# A helical minibinder against a gamma-glutamylcyclotransferase-like protein

An isoleucine closes the target's chain, just past a short helix that offers a pair of leucines to the binder. The target is a gamma-glutamylcyclotransferase-like protein from Ptychodera flava, possibly one domain of it, and the binder has 77 residues. All structures and binding effects here are computed, and none has been measured.

Target: MSSTLFFGYSTTLLDERVFEIVPTAKFRTIAKLQNHKLVFNDAANYESPWHGATANIVPCDGEEVWGVVYETEQPNIGVLEKHLVGERGIYVAHGVMVTTPKGKMLTCTCLKLRDPLPLEGVPSPQYLSVLIAGAVQKNLPKDYIAKLKSSKHNSYDGKIGISEKILLASI

Starting binder: QTIREFMKENVKEFLEEQKKNKGKISKKDIEKFMKKLLKKLEKKFIENNDDDSEEIYEEIYRLMTRLLFGFKILYGY

Here is the predicted structure of the unmutated complex.
């Protein structure tokens, strides 16, 4: 069974989220994806259990996306794909090259939206809070954390089933 | 039964009760639950174990702090 590197920039910034999906994943390092920016998109013909837009990456010269590199077994990429938003095929595997703080380059698999709607959406506060919690947990650069905290969000204040799983995993 | 296991059981029960509220859980509901849970933990794990009460209290406090942070993530307050 072969191992692979996964680059997480979404709710997978938080160990509690990754662990509840893929218990055998191992943290390796933080890293950045250069010449991309973090956006929040809705996906065509899909209603997210996060009740808002979810994280995606798009090319953008001079911008960067910070994230976390996990080592996991190759079949677990499919498990992440299925569970990230509760439905397979919404996010799909995409190869990227990321740079560690020491300047080492790593080839990783990440997940990005297959069919993002052209206009940016807004995440729910609960979704954004998981990203911020993960960024703080991993000591990502302070200016990146501040950028996440400044993101617009909707006013959803109801139940999110995935958040309940994260809650139980936190204790 | 461990402190963590007992806490998870009580959290699951609380979440099931809140499904009846059309998906809304207020900050006030969370605070009430957390106070009730602390009392149950003290009764079950401190009042029945004289030898280790300081260490048990520290673990309860730590886990309650983590649970409160988890609720903050879930509901963004």
């Amino acid at each position: 069974m072969s191992s692979t590197l996964f680059f997480g920039y979404s709710t997978t910034l938080l160990d509690e989220r990754v662990f509840e999906i893929v218990p055998t994943a191992k943290f390796r390092t933080i890293a950045k994806l250069q010449n991309h920016k973090l956006v929040f998109n809705d996906a065509a013909n899909y209603e997210s259990p996060w009740h808002g837009a979810t994280a995606n990456i798009v090319p953008c010269d001079g911008e960067e996306v910070w994230g976390v590199v996990y080592e996991t077994e190759q079949p677990n990429i499919g498990v992440l794909e299925k569970h990230l938003v509760g439905e397979r095929g919404i996010y799909v595997a995409h190869g990227v090259m990321v740079t560690t703080p020491k300047g080492k380059m790593l080839t990783c698999t990440c997940l990005k939206l297959r069919d993002p709607l052209p206009l940016e959406g807004v995440p729910s506060p609960q979704y954004l809070s998981v990203l911020i919690a993960g960024a703080v947990q991993k000591n990502l650069p302070k200016d990146y954390i501040a950028k996440l905290k400044s993101s617009k969000h909707n006013s959803y204040d109801g139940k999110i089933g995935i958040s309940e799983k994260i809650l139980l995993a936190s204790i | 039964q461990t402190i963590r296991e007992f806490m998870k059981e009580n959290v699951k029960e609380f979440l099931e009760e809140q499904k009846k509220n059309k998906g809304k859980i207020s900050k006030k509901d969370i605070e009430k639950f957390m106070k009730k849970l602390l009392k149950k933990l003290e009764k079950k794990f401190i009042e029945n174990n004289d030898d280790d009460s300081e260490e048990i209290y520290e673990e309860i406090y730590r886990l309650m702090t983590r649970l409160l942070f988890g609720f903050k993530i879930l509901y963004g307050y």

The binder's first and third helices meet the target's L167, L168 and terminal I171. The first also reaches the target loop holding D157, G158 and K159, while the third extends to A133 on another helix. Each mutant is built from, and compared with, the best design so far, called the incumbent. Substitutions are always in the binder.

## K19D

Binder K19, on the first helix, lies close to the like charge of target K159. With K19D, predicted affinity rises. The aspartate rests against K159 and forms a salt bridge with it, so attraction probably replaces repulsion. This mutant becomes the incumbent.

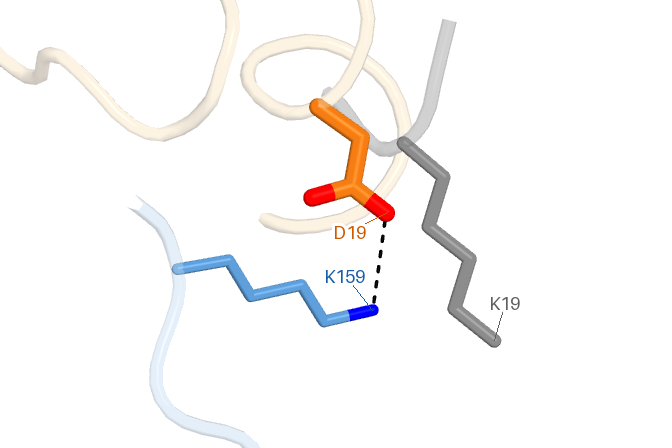
K19D beside target K159, with the old side chain gray, the new one orange and target residues blue. Dashes in these pictures mark polar contacts in a single prediction; the text follows the consensus of the predictions, so the two can differ.

## F71M

F71, on the binder's third helix, leans on target L167. The methionine mutant is expected to be a weaker binder. M71 still meets L167 and binder I73 gains target V130, but binder K8 loses target L168. A flexible chain may cover the leucine less well than a rigid ring, and F71 stays.

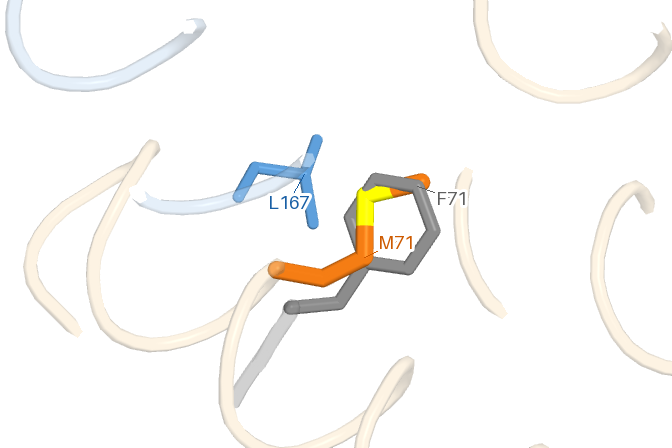
F71M with target L167.

## L15W

L15, on the binder's first helix, touches target E164. Predicted affinity is about the same with tryptophan. W15 spreads over target K159, S163, E164 and L167 and makes a backbone hydrogen bond to K159, while binder D19 loses its packing against that lysine. The gains and the loss may cancel, and the incumbent keeps L15.

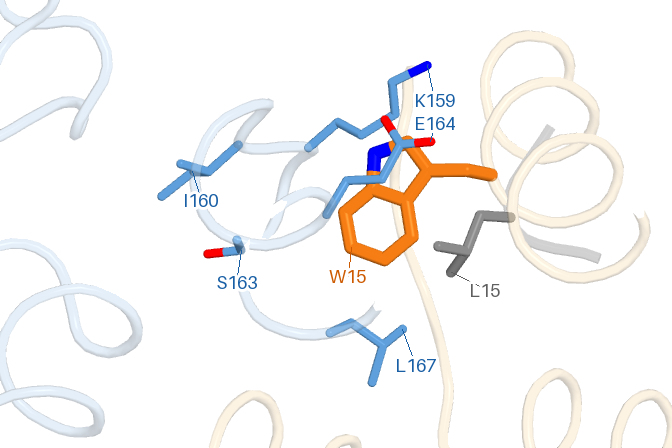
L15W with target K159, I160, S163, E164 and L167.

## L67K+F71L

Both positions lie on the binder's third helix, where L67 contacts target L167 and I171 and F71 shares L167. The mutant scores far below the incumbent in predicted binding, and the model cannot place it reliably. A charge in this hydrophobic patch and the loss of a ring are both plausible causes. Neither substitution is kept.

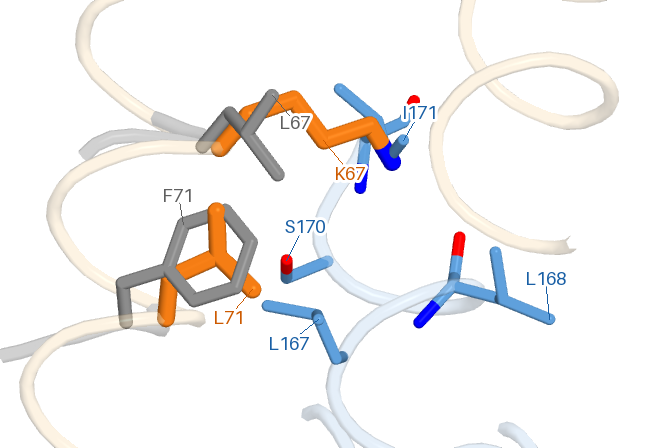
L67K+F71L laid onto the incumbent's pose, with target L167, L168, S170 and I171.

## V11A+D19K

On the binder's first helix, V11 sits against target L167 and L168, and D19 pairs with target K159. Predicted affinity falls steeply, leaving no dependable model of the complex. D19K restores the original like charge, but the starting design docks with that lysine present, so shrinking V11 probably adds to the damage. The incumbent stands.

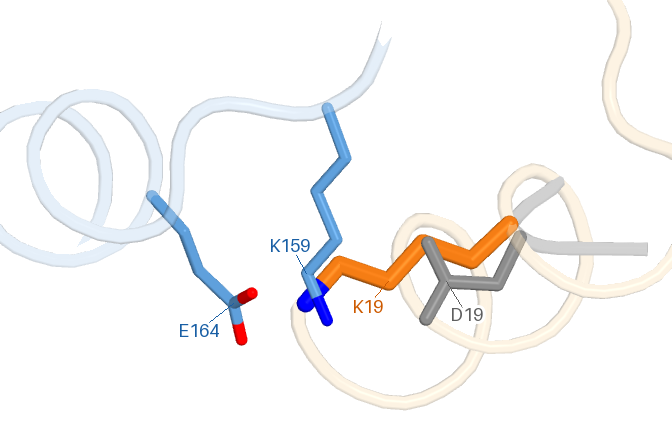
D19K laid onto the incumbent's pose, with target K159 and E164.

## D19F+I73H

Binder D19 holds the salt bridge to target K159, and I73, on the third helix, touches target A133. The double mutant is expected to be a stronger binder and becomes the incumbent. F19 lies across target G158 and K159, while H73 keeps the A133 contact. Glycine leaves backbone exposed and lysine has a long hydrocarbon stem, a surface that could suit a flat ring, although this mutant alone cannot divide the credit.

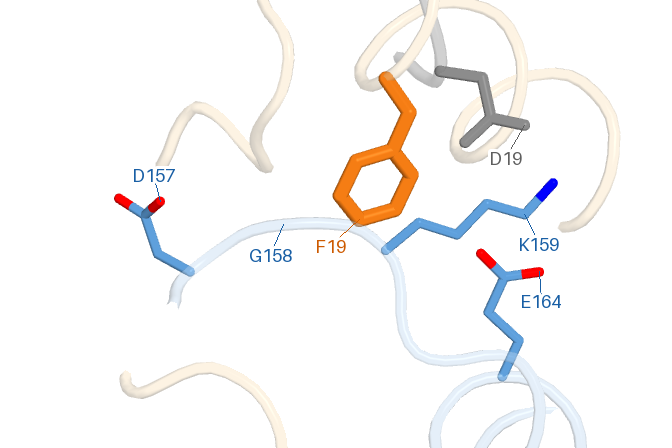
D19F with target D157, G158, K159 and E164.

## K8I+F19H

On the binder's first helix, K8 runs along target L168 and I171, and F19 covers target G158 and K159. This pair is expected to bind far more weakly and is discarded. No trustworthy docking emerges. Isoleucine may lack the lysine's reach, and histidine is a smaller, more polar ring, but their effects cannot be separated.

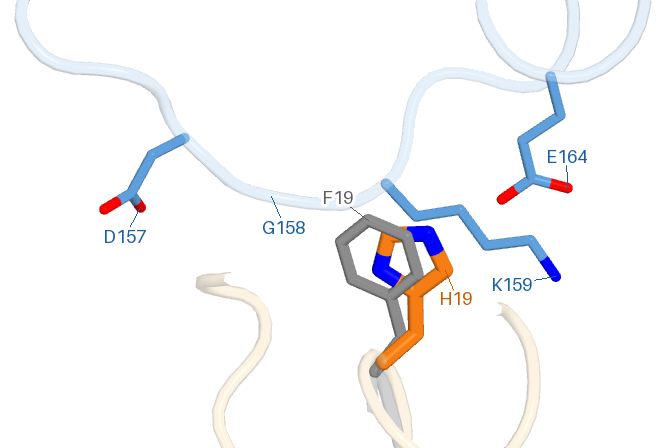
F19H laid onto the incumbent's pose, with target D157, G158, K159 and E164.

## F19D

Aspartate returns in place of the binder ring that covers target G158 and K159, this time with H73 present. Predicted affinity falls sharply. D19 only grazes K159, without its earlier salt bridge. F19 stays, and the comparison points to the phenylalanine as the source of the gain in D19F+I73H.

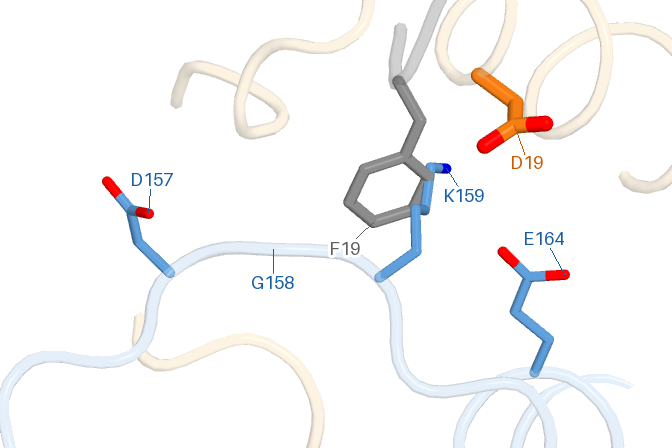
F19D with target D157, G158, K159 and E164.

## I30V

I30, on the binder's second helix, has no persistent contact with the target. The mutant scores level with the incumbent in predicted binding. V30 also stays clear of the target, so losing a methyl group here seems to matter little. I30 is retained.

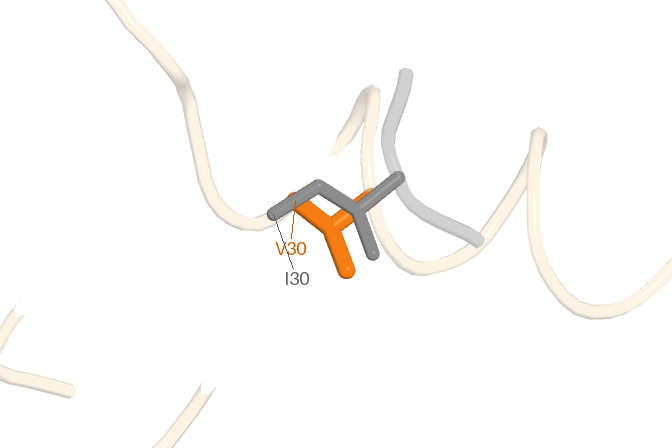
I30V, with no target residue close enough to be drawn.

## F19E

Glutamate, a longer acid than aspartate, replaces binder F19 over target G158 and K159. The result is expected to be a much weaker binder, and its position on the target is uncertain. Extra reach toward the lysine apparently cannot replace the ring's nonpolar face, so F19 remains.

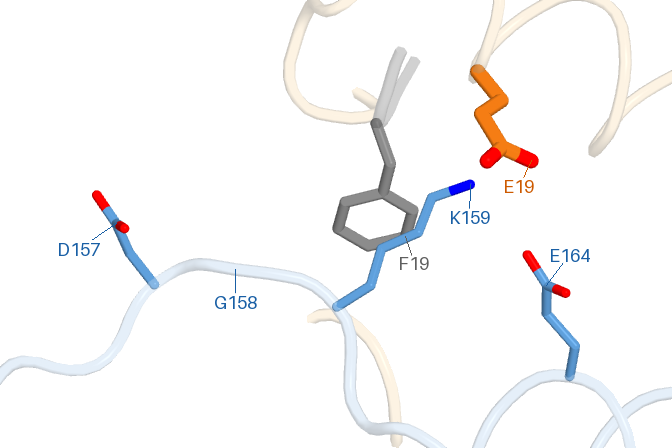
F19E with target D157, G158, K159 and E164.

## F19E+L74M

The same substitution over target G158 and K159 now accompanies one at binder L74, which contacts target I166 and L167 from the third helix. Predicted affinity again falls a long way. E19 does form a salt bridge with K159, M74 adds target V130 and S163, and binder H73 gains a backbone hydrogen bond to target S129. These contacts do not explain the decline. Losing F19 could account for it, which leaves the effect of M74 unclear, and neither is adopted.

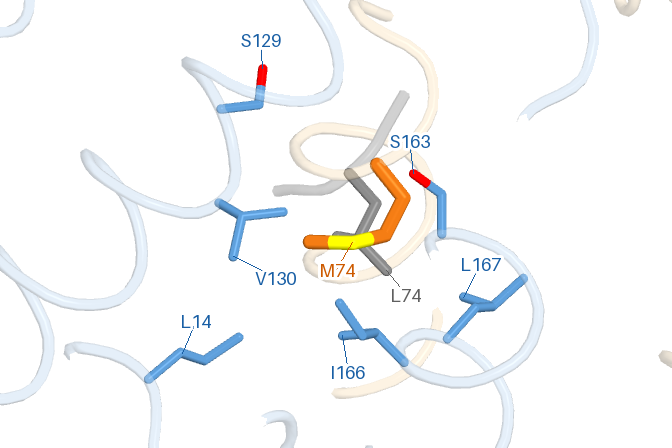
L74M with target L14, S129, V130, S163, I166 and L167.

## L67F

Binder L67 nestles against target L167 and I171. With phenylalanine, the mutant scores well below the incumbent in predicted binding, by a large margin. F67 keeps both partners, but binder K8 loses target L168 and binder R66 loses its hydrogen bond to the I171 backbone. The bulkier ring may disturb the fit around the target's terminus. L67 stays.

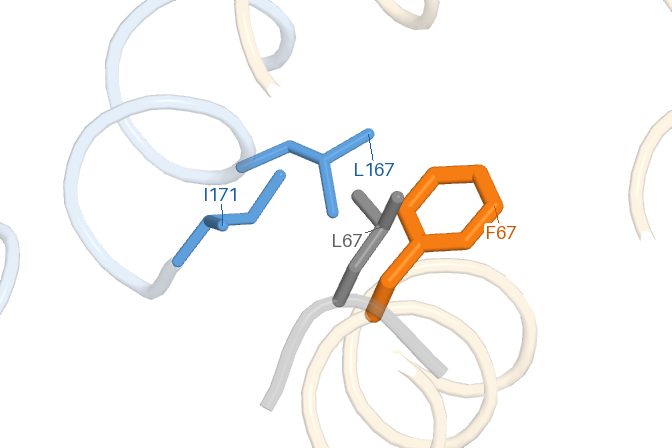
L67F with target L167 and I171.

## H73I

Binder H73 touches target A133, and this substitution restores the starting residue. Predicted affinity rises, making this mutant the incumbent. I73 has the same partner, and an aliphatic side chain probably suits alanine's methyl group better than a polar ring does. The earlier double mutant therefore seems to have improved in spite of its histidine.

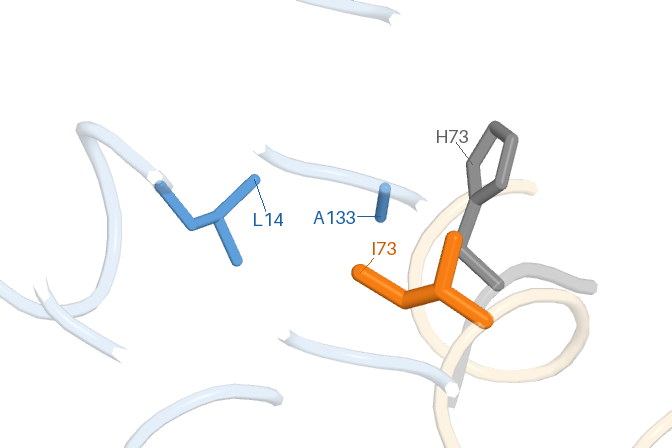
H73I with target L14 and A133.

## K24R+Y75L

K24, in a binder loop, rests against target D157, and Y75, on the third helix, meets target Q126. Predicted affinity hardly moves. R24 keeps D157, whereas L75 only brushes Q126. Elsewhere, binder F19, R66 and F69 gain contacts with target E164, E16 and A133 respectively, while binder M7, V11 and L74 lose target I171, L167 and I166. The rearrangement looks like an even trade and is not carried forward.

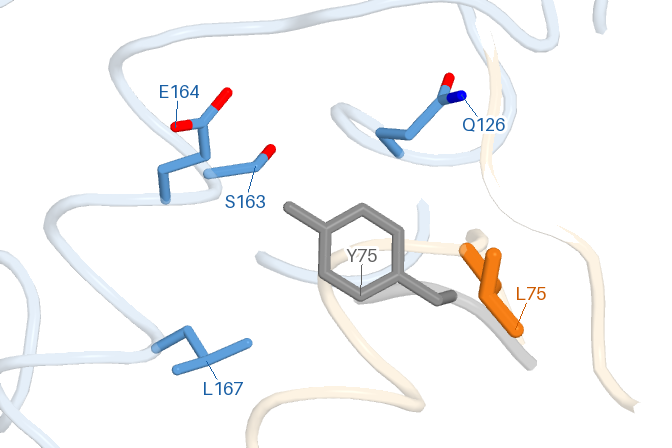
Y75L with target Q126, S163, E164 and L167.

## K12L

K12, on the binder's first helix, lies against target L168. The mutant is expected to bind about as well as the incumbent. L12 makes only a glancing contact with L168, so its added hydrophobicity probably finds little to cover. K12 remains.

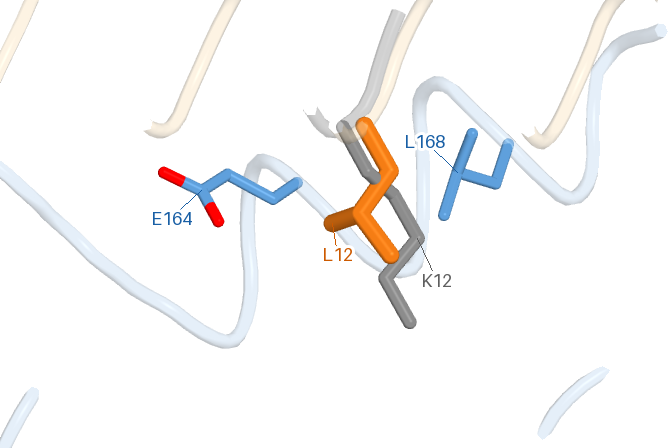
K12L with target E164 and L168.

## R4I+F19Q

Near the start of the binder's first helix, R4 hydrogen-bonds to the backbone of target I171, while F19 covers target G158 and K159. A large drop in predicted affinity follows. I4 cannot make that hydrogen bond and scarcely reaches I171, and Q19 retains K159 but not G158. Either loss could contribute, and both substitutions are dropped.

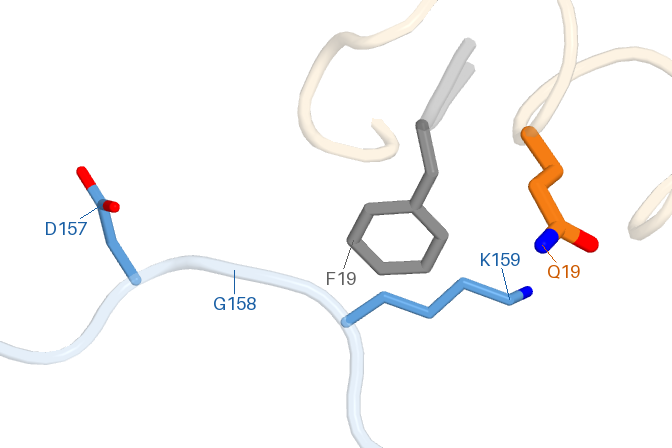
F19Q with target D157, G158 and K159.

## F71V+L74D

On the binder's third helix, F71 contacts target L167, and L74 sits among target S163, I166 and L167. The mutant is expected to be a far weaker binder, with no well-defined placement. Valine removes much of one side chain and aspartate brings a charge to a largely nonpolar surface, so both are suspect. The incumbent is unchanged.

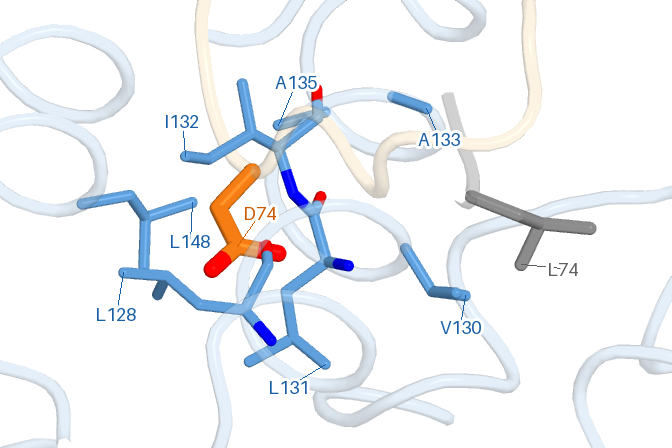
L74D laid onto the incumbent's pose, with target L128, V130, L131, I132, A133, A135 and L148.

## F19K+Y61R

Binder F19 spans target G158 and K159, whereas Y61, on the third helix, makes no lasting target contact. In predicted binding, the mutant scores far below the incumbent. K19 touches K159 but brings back the like charge and loses G158, and R61 remains away from the target. Binder K24 gains a salt bridge to target D157. Position 19 is the likelier cause, though it is not isolated here, and the mutant is set aside.

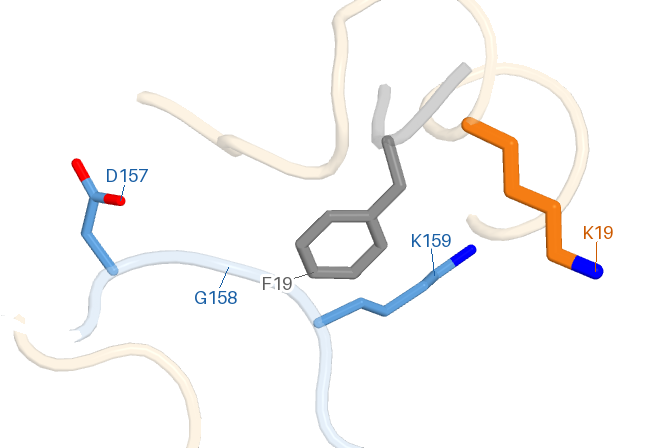
F19K with target D157, G158 and K159.

## The resulting design

The best design is the incumbent established by H73I. It differs from the start only by K19F, yet is expected to be a far stronger binder, and its interface is modelled with confidence.

Final binder: QTIREFMKENVKEFLEEQFKNKGKISKKDIEKFMKKLLKKLEKKFIENNDDDSEEIYEEIYRLMTRLLFGFKILYGY

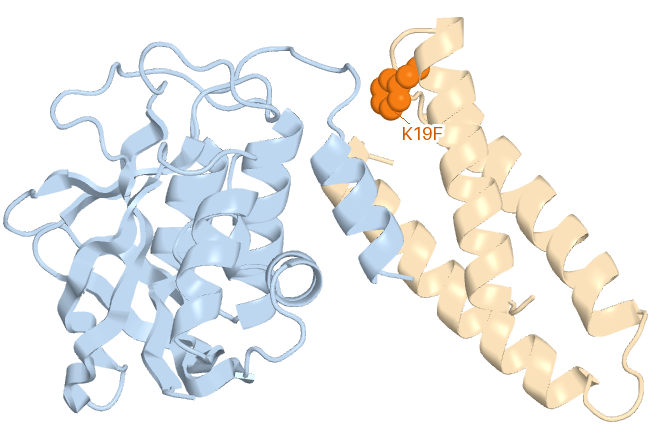
The whole final complex, with the target pale blue, the binder pale orange and the side chain that differs from the start as orange spheres.

## What the target wants

The predictions favor phenylalanine at binder position 19, lying over target G158 and K159. Aspartate improves on lysine there, but both acids fall far short of the ring in predicted affinity. Phenylalanine may not be unique, since the other large hydrophobic residues are untested at this position.

Around target L167, L168 and I171, the predictions favor a closely fitted nonpolar cluster of binder V11, L67, F71 and L74. Avoid enlarging L67 to phenylalanine or exchanging F71 for methionine. Charges and smaller side chains in this cluster also look risky, though that evidence comes from double mutants. Against target A133, isoleucine is preferred to histidine at binder position 73.

Binder R4 and R66 hydrogen-bond to the target's terminal backbone and K8 lies along its last residues, so all three are sensible to keep, although none is tested alone. Binder positions 12, 15, 24, 30 and 75 accept the substitutions tried without a predicted gain.